Scientist: A methionine on a loop of the target lies against the starting design's first two helices. The target is a DUF4276 family protein from Clostridia, and the design is a 93-residue minibinder.

Target sequence: MHLEVLIEDKSGAVVMRHLLADMLDKTPHTWTVRPHRGKGYWPENWDAVPKHMASGLYDLLPAKLRAYADQYSDQSWTLVVIVDSDTDHPDDVTARIRSAAARYAGRLPVVIGVSVEEMEAWLLGDPQAIREAYPEADMSWMARYRQDSICGTWEILAHVLMGTRADRLIKVGYPAVGQFKSEWAEQIAPCMAAERNRSPSFQKLRKALLKVLEQEAL

Starting binder: GRRRRREAKRRLRELLRRIEELAERRERGGESEEEEEEDDKKMERYIEELEELFQELGLPPNKVLMIVVLMNEEEHDGDELKEALKKVRRKLE

Structure prediction before any mutation:
């Protein structure tokens, strides 16, 4: 089976490429991870052809569902959509994406992953990978973190990795924050293992993927 | 008629060339905000003309969507878009 994975940005794509490689090692399954220019916005007309070059995931998703369903529904493909919940309820995020899939995907299987509240929750879900990538990390900051809580998730990771120096990064903001998030993903992701990840939102996605792959084998 | 169909084919071949050039420019990156705005305007015109020509030539409308999807890939594999455009070109021969 081929997994076509749509994700918000490049740093999340790095994380998912390593996690998928770990999950699917020594299997005949293939995967491609497609980053976007952020989450974007749902178009007002889902039937319209997108006319903007630099579009986010939501901007393209109705068109991608239609195009992939038309071209790949008679093949062993599954579309995987991965977004951060950010300030939205994860159930509302899932329901909206499922509504678009119900309208356009036809027989094409669609799996939805929602990182709660953002992708860094999945990094924090693997403390062993954090310690391996950053031996100087102060893991005592993990005591302030409840897995997948809606809290300043990247800020917690920044404190784990940088200690009190994280306060300066938080004050500076973007674009510096984005550069650090990218570096953290690139350093931690190669050390991660999918099965041991503590994030319920990640494990929900992992189990859904394994179920689809198991059903294809039958 | 046949004259209108031949002209539509010529227009489509030229449009596919322009689409490929636009996608290559985006793949290289480094464009200013002004350059990105101009490319967005071009993309809008190209998509509208592409839809019109596909309808006139009786080509599958879902291929327009796949071309647009491939034009918007952030980590562009140039081979995927080129293959999609090549398949359309073959239908014009």
């Amino acid at each position: 089976m081929h997994l076509e994975v749509l994700i918000e940005d490049k740093s999340g794509a790095v994380v998912m490429r390593h996690l998928l490689a770990d999950m699917l090692d020594k299997t005949p399954h293939t995967w491609t991870v497609r980053p976007h220019r952020g989450k974007g916005y749902w178009p007002e007309n889902w039937d319209a052809v997108p006319k903007h070059m630099a579009s986010g995931l939501y901007d393209l998703l109705p068109a991608k569902l239609r195009a992939y369903a038309d071209q790949y529904s008679d093949q062993s493909w599954t579309l995987v959509v991965i977004v951060d919940s950010d300030t939205d309820h994860p159930d509302d995020v899932t329901a909206r994406i499922r509504s678009a899939a119900a309208r356009y995907a036809g027989r094409l299987p669609v799996v939805i992953g929602v990182s709660v509240e953002e992708m860094e929750a999945w990094l924090l879900g693997d403390p062993q990978a954090i310690r391996e990538a950053y031996p100087e990390a102060d893991m005592s900051w993990m005591a302030r973190y409840r897995q997948d809580s809606i809290c300043g998730t990247w800020e917690i990771l920044a404190h784990v990795l940088m200690g009190t120096r994280a306060d300066r990064l938080i004050k500076v903001g973007y674009p510096a924050v984005g550069q650090f998030k990218s570096e953290w993903a690139e350093q931690i992701a190669p050390c991660m293992a999918a099965e041991r990840n503590r994030s319920p939102s990640f494990q929900k996605l992992r189990k859904a993927l394994l179920k689809v792959l198991e059903q294809e084998a039958l | 008629g046949r004259r209108r169909r031949r002209e539509a084919k010529r227009r489509l071949r030229e449009l596919l060339r322009r689409i490929e050039e636009l996608a290559e420019r985006r793949e290289r990156g480094g464009e200013s905000e002004e350059e990105e705005e101009e490319d967005d305007k071009k993309m809008e015109r190209y998509i509208e003309e592409l839809e019109e020509l596909f309808q006139e030539l009786g080509l599958p409308p879902n291929k327009v969507l796949m071309i647009v999807v491939l034009m918007n890939e952030e980590e562009h594999d140039g081979d995927e878009l080129k293959e999609a455009l090549k398949k359309v070109r073959r239908k014009l021969e």

What surrounds that methionine, M53?

Colleague: Its loop also carries V49, P50, K51 and H52. Nearby are a target helix bearing K64, R66, D70 and Q71, and a basic patch with R17, R34 and R37. All structures and binding effects here are computational predictions, with no experimental measurements behind them.

Scientist: The first candidate makes two mutations in the binder, E44S and H76F. E44 rests against target K51, while H76 has no lasting contact. What happens?

Colleague: It is expected to be a stronger binder and becomes the parent sequence. S44 hydrogen-bonds to the backbone of K51, and F76 stays off the target. A short hydroxyl side chain plausibly suits that loop, though neither mutation is tested alone.

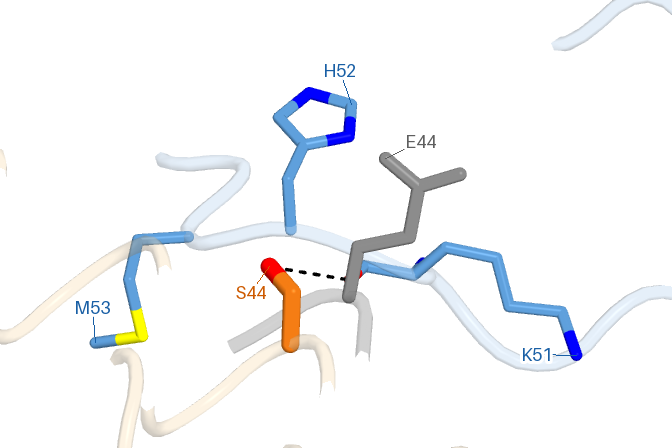
E44S beside target K51, H52 and M53, with the old side chain gray, the new one orange and target residues blue. Only one of the repeated predictions is pictured each time, with dashes for its possible hydrogen bonds; some don't hold up in repeat predictions, and the text doesn't count them.

Scientist: What about E75M? The binder's E75 forms a salt bridge with target R17 and touches P35.

Colleague: That is predicted to destabilize the complex greatly, so the parent sequence stays. M75 holds neither contact. Methionine has similar reach but no charge, which suggests that pairing with the arginine anchors this binder loop.

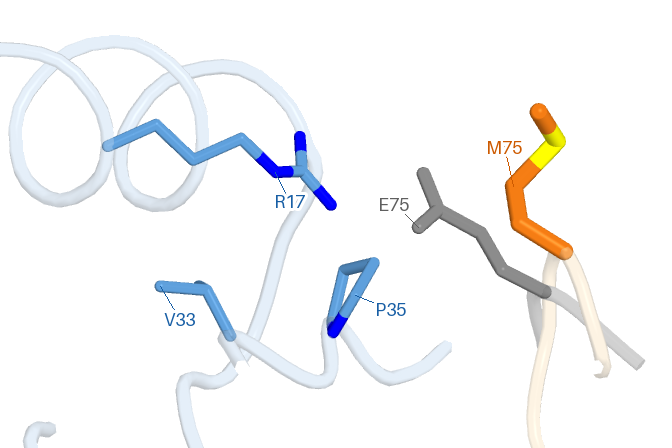
E75M with target R17, V33 and P35.

Scientist: D40M changes an aspartate in binder helix 2 that lies against target M53. How does it fare?

Colleague: Predicted binding is essentially unchanged, and D40 stays. M40 touches M53 too, so a more hydrophobic partner at this position apparently adds little.

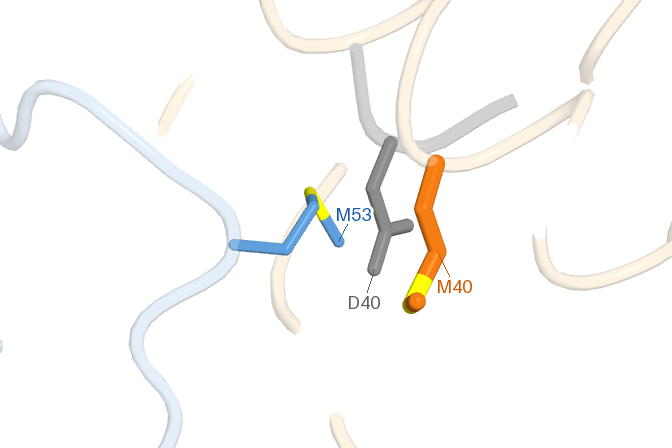
D40M next to target M53.

Scientist: Next come E51D, L65A and E73A together. Binder E51 touches target V49 and pairs with K51. L65, in helix 3, meets target V49, A63 and R66, while E73 touches R34 and pairs with K64.

Colleague: This candidate is expected to be a far weaker binder and is dropped. It has no reliable modelled placement on the target, so its contacts can't be read. Trimming a hydrophobic side chain while disturbing the salt bridges probably removes too much support, but the blame can't be divided.

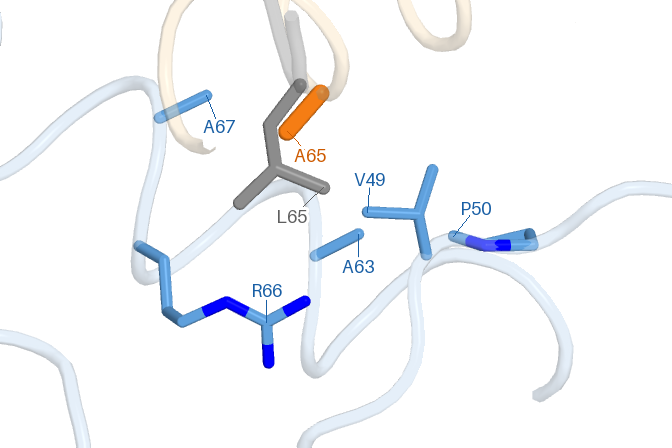
L65A with target V49, P50, A63, R66 and A67.

Scientist: And E38R, V69A and E73D? Binder E38 has no regular partner, V69 leans on target K64, and E73 again pairs with that lysine and touches R34.

Colleague: Together they are predicted to destabilize the complex and aren't kept. R38 makes no lasting contact, A69 still touches K64, and D73 forms its salt bridge with R34 instead. Target K64 thus loses its acidic partner and faces a smaller hydrophobic neighbor, either of which could matter.

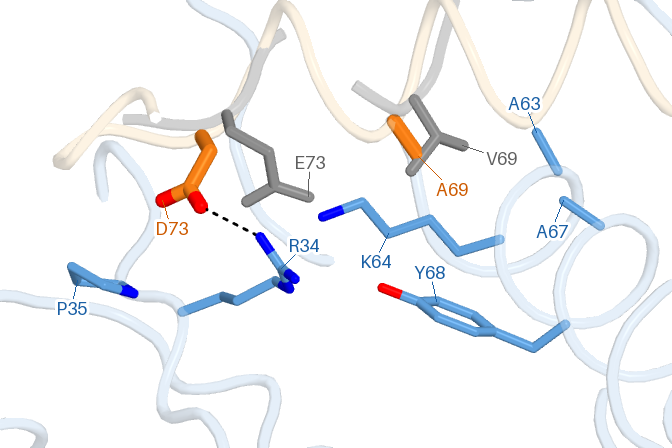
E73D and V69A with target R34, P35, A63, K64, A67 and Y68.

Scientist: Another candidate combines E51D, K63P and E73V. The binder's glutamates pair with target K51 and K64, and its K63 pairs with target D70 and hydrogen-bonds to Q71.

Colleague: A much weaker binder is expected, so the parent sequence stands. D51 still touches V49 and V73 touches R34, but their salt bridges are gone, and P63 loses hold of the target. A new backbone hydrogen bond from binder E74 to target P35 apparently can't compensate. Proline may also distort helix 3.

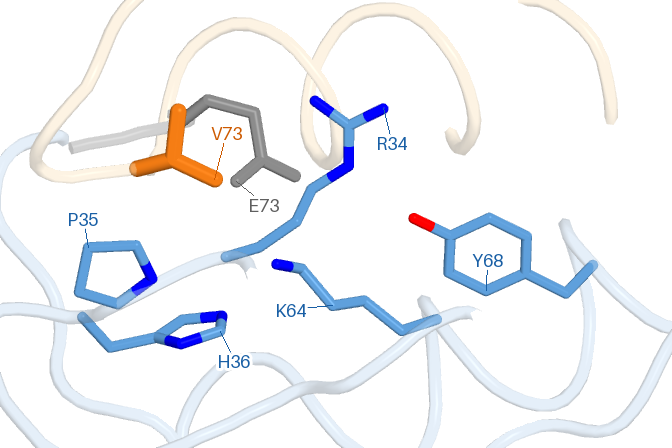
E73V with target R34, P35, H36, K64 and Y68.

Scientist: What does P60N do? That proline sits in the binder loop before helix 3, without a persistent target contact.

Colleague: It is predicted to stabilize the complex, and the parent sequence now includes it. N60 hydrogen-bonds to target D70, which proline has no donor for, and that is the likeliest reason. Elsewhere, binder V68 gains contact with target V49 and N72 bonds to the backbone of K51, while E74 loses its salt bridge with R37.

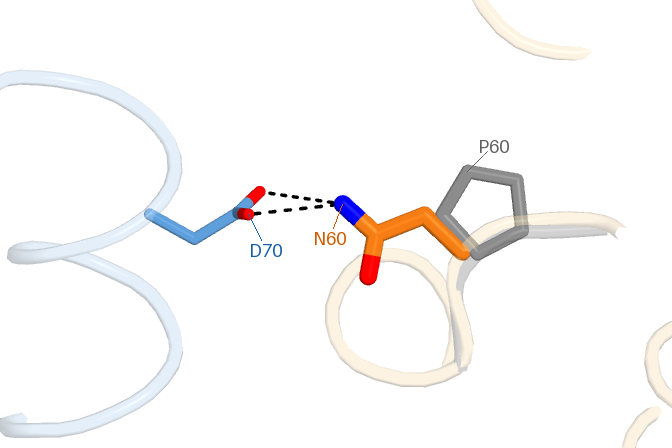
P60N beside target D70.

Scientist: Then G78E, in binder helix 4, where the glycine doesn't engage the target?

Colleague: Expected binding stays about level, and G78 remains. E78 finds no partner either. Binder E74 regains its salt bridge with target R37, without evident benefit.

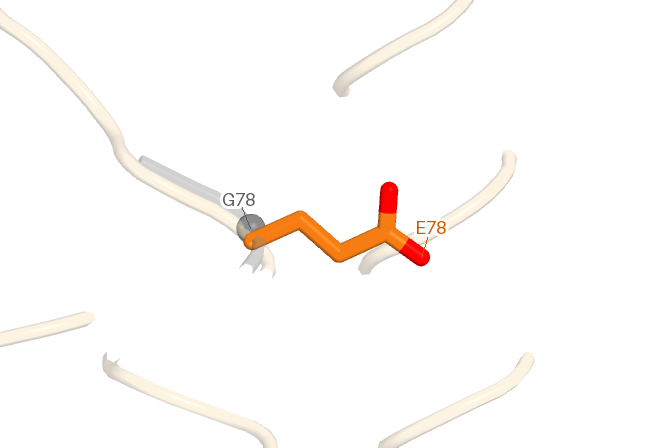
G78E, with no target residue close enough to be drawn.

Scientist: Suppose V69A and E73D come without E38R. In the current parent sequence, V69 touches target A63 and K64, and E73 pairs with K64.

Colleague: The pair is predicted to destabilize the complex and is set aside. A69 keeps only K64, D73 again turns to R34, and binder V68 loses target V49 as contacts along that loop rearrange. So E38R isn't needed for a loss. Both mutations shorten side chains around K64, but their effects remain unseparated.

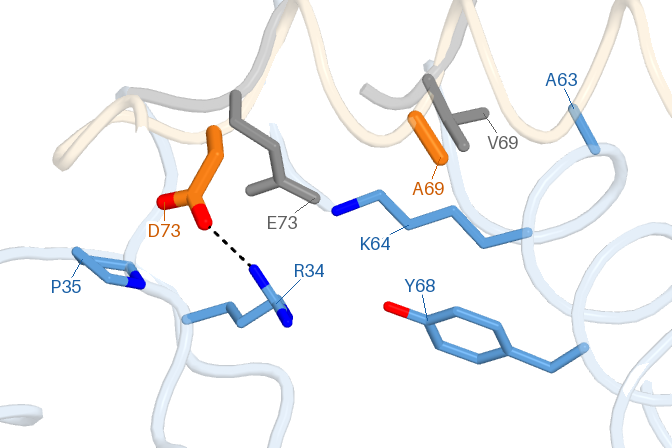
E73D and V69A with target R34, P35, A63, K64 and Y68.

Scientist: How about L65Y alone, replacing the leucine that meets target V49, A63 and R66?

Colleague: Predicted stability is about the same, so it isn't adopted here. Y65 preserves those contacts and adds hydrogen bonds to R66 and the backbone of target D47. There is evidently room for a ring, but the contacts don't explain why the added bonds bring no gain.

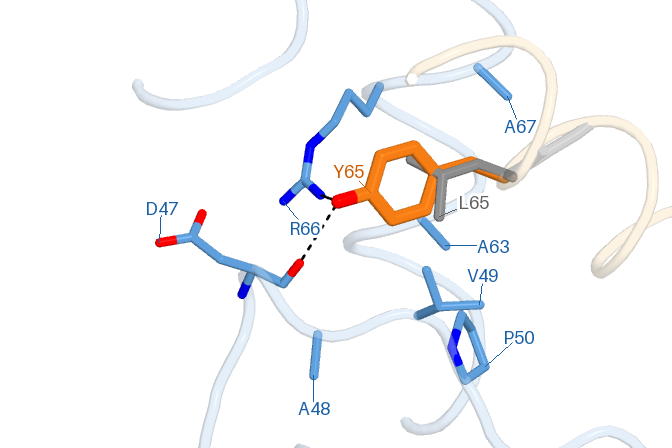
L65Y with target D47, A48, V49, P50, A63, R66 and A67.

Scientist: N62E alters a helix 3 asparagine of the binder that hydrogen-bonds to target R66 and touches D70. What follows?

Colleague: No real change in binding is predicted, and N62 stays. E62 forms a salt bridge with R66 but also lies against D70. Attraction to one may be offset by repulsion from the other.

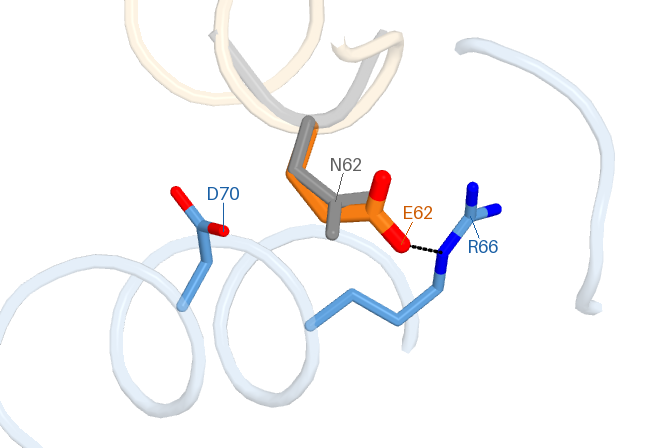
N62E with target R66 and D70.

Scientist: Now take D40E, L65Y and E75M. Binder D40 touches target H52 and M53, L65 meets V49, A63 and R66, and E75 pairs with R17 beside P35.

Colleague: This one is expected to be a weaker binder and isn't carried forward. E40 hydrogen-bonds to the backbone of M53, and Y65 bonds to D47 and R66 again. M75 touches P35 but can't pair with R17. Given the single mutations, E75M is the main suspect, although the loss is milder this time and D40E isn't tested alone.

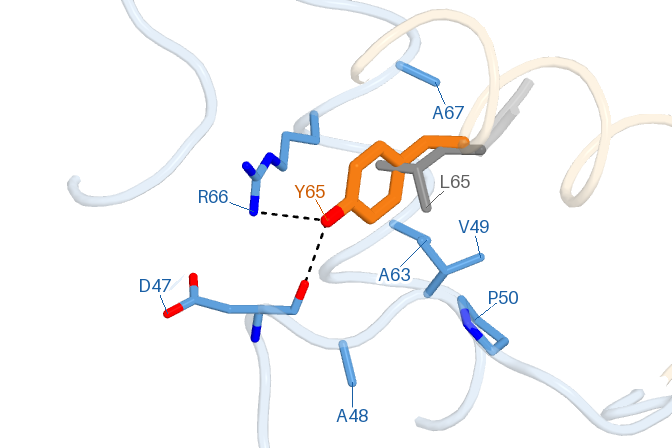
L65Y in this combination, with target D47, A48, V49, P50, A63, R66 and A67.

Scientist: What about K63L with V69D? Binder K63 pairs with target D70, and V69 rests against target A63 and K64.

Colleague: They are predicted to destabilize the complex severely, leaving the parent sequence in place. L63 only grazes Q71, and D69 touches K64 without forming a salt bridge. The likely costs are the lost pairing with D70 and a charge placed where a hydrophobic side chain had been.

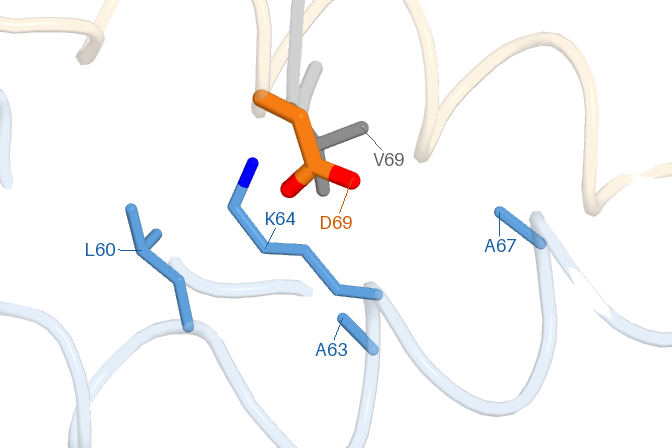
V69D with target L60, A63, K64 and A67.

Scientist: Consider M43Y, L65Y and A84E. In the parent sequence, neither M43 in helix 2 nor A84 in helix 4 keeps in touch with the target, while L65 meets V49, A63 and R66.

Colleague: The result is expected to be a stronger binder, and all three enter the parent sequence. Y43 lies along target K51, H52 and M53 and hydrogen-bonds to the backbone of P50. Y65 bonds to the backbone of D47 and adds contact with A67, while E84 hydrogen-bonds to Q71. Binder D40 and S44 also bond to the loop's backbone. Since L65Y alone is neutral, the gain probably involves Y43, E84 or the combination.

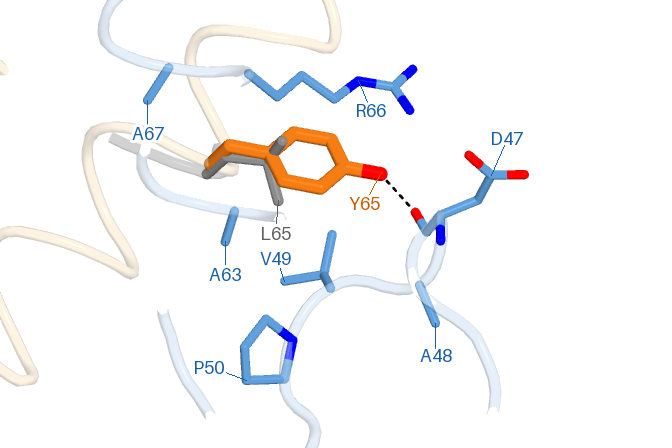
L65Y in this candidate, with target D47, A48, V49, P50, A63, R66 and A67.

Scientist: And S44D with N62K? Binder S44 hydrogen-bonds to target H52 and the backbone of K51, and N62 hydrogen-bonds to R66 and D70.

Colleague: A weaker binder is expected, so neither is kept. D44 only brushes the loop, and K62 touches D70 without a salt bridge. The original hydrogen bonds disappear, as does binder E51's pairing with target K51. Aspartate may fit the loop poorly, or R66 may repel the lysine.

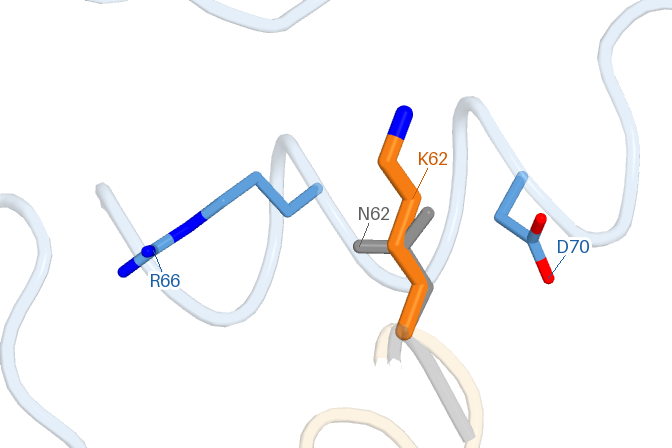
N62K with target R66 and D70.

Scientist: Which design is best overall?

Colleague: The one carrying M43Y, E44S, P60N, L65Y, H76F and A84E. It is expected to be a far stronger binder than the start, and its interface is modelled with confidence.

Final binder: GRRRRREAKRRLRELLRRIEELAERRERGGESEEEEEEDDKKYSRYIEELEELFQELGLNPNKVYMIVVLMNEEEFDGDELKEELKKVRRKLE

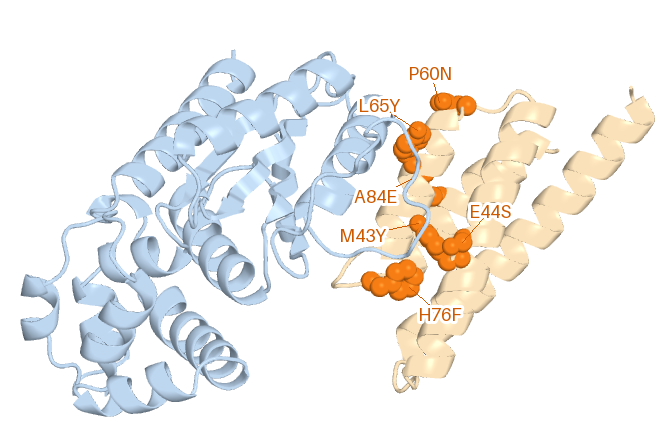
The whole final complex, with the target pale blue, the binder pale orange and side chains that differ from the start as orange spheres.

Scientist: So what does this target want from a binder?

Colleague: Along the target's M53 loop, the predictions favor side chains that cover the surface and hydrogen-bond to its backbone, such as binder Y43 and S44. Against target V49 and the neighboring helix, they favor hydrophobic bulk: leucine or tyrosine at binder position 65, with M66, V68 and V69. Around target D70 and Q71, they favor the polar set N60, N62, K63 and E84. Binder glutamates 51, 73 and 75 pair with target K51, K64 and R17, respectively.

The clearest single change to avoid is losing the charge at 75. Combined mutations also argue against shortening those other glutamates, removing K63, shrinking 65 or 69, or putting an acid at 44 or 69. An added hydrogen bond or salt bridge doesn't always improve predicted binding, so the predictions favor adding contacts while keeping the existing anchors.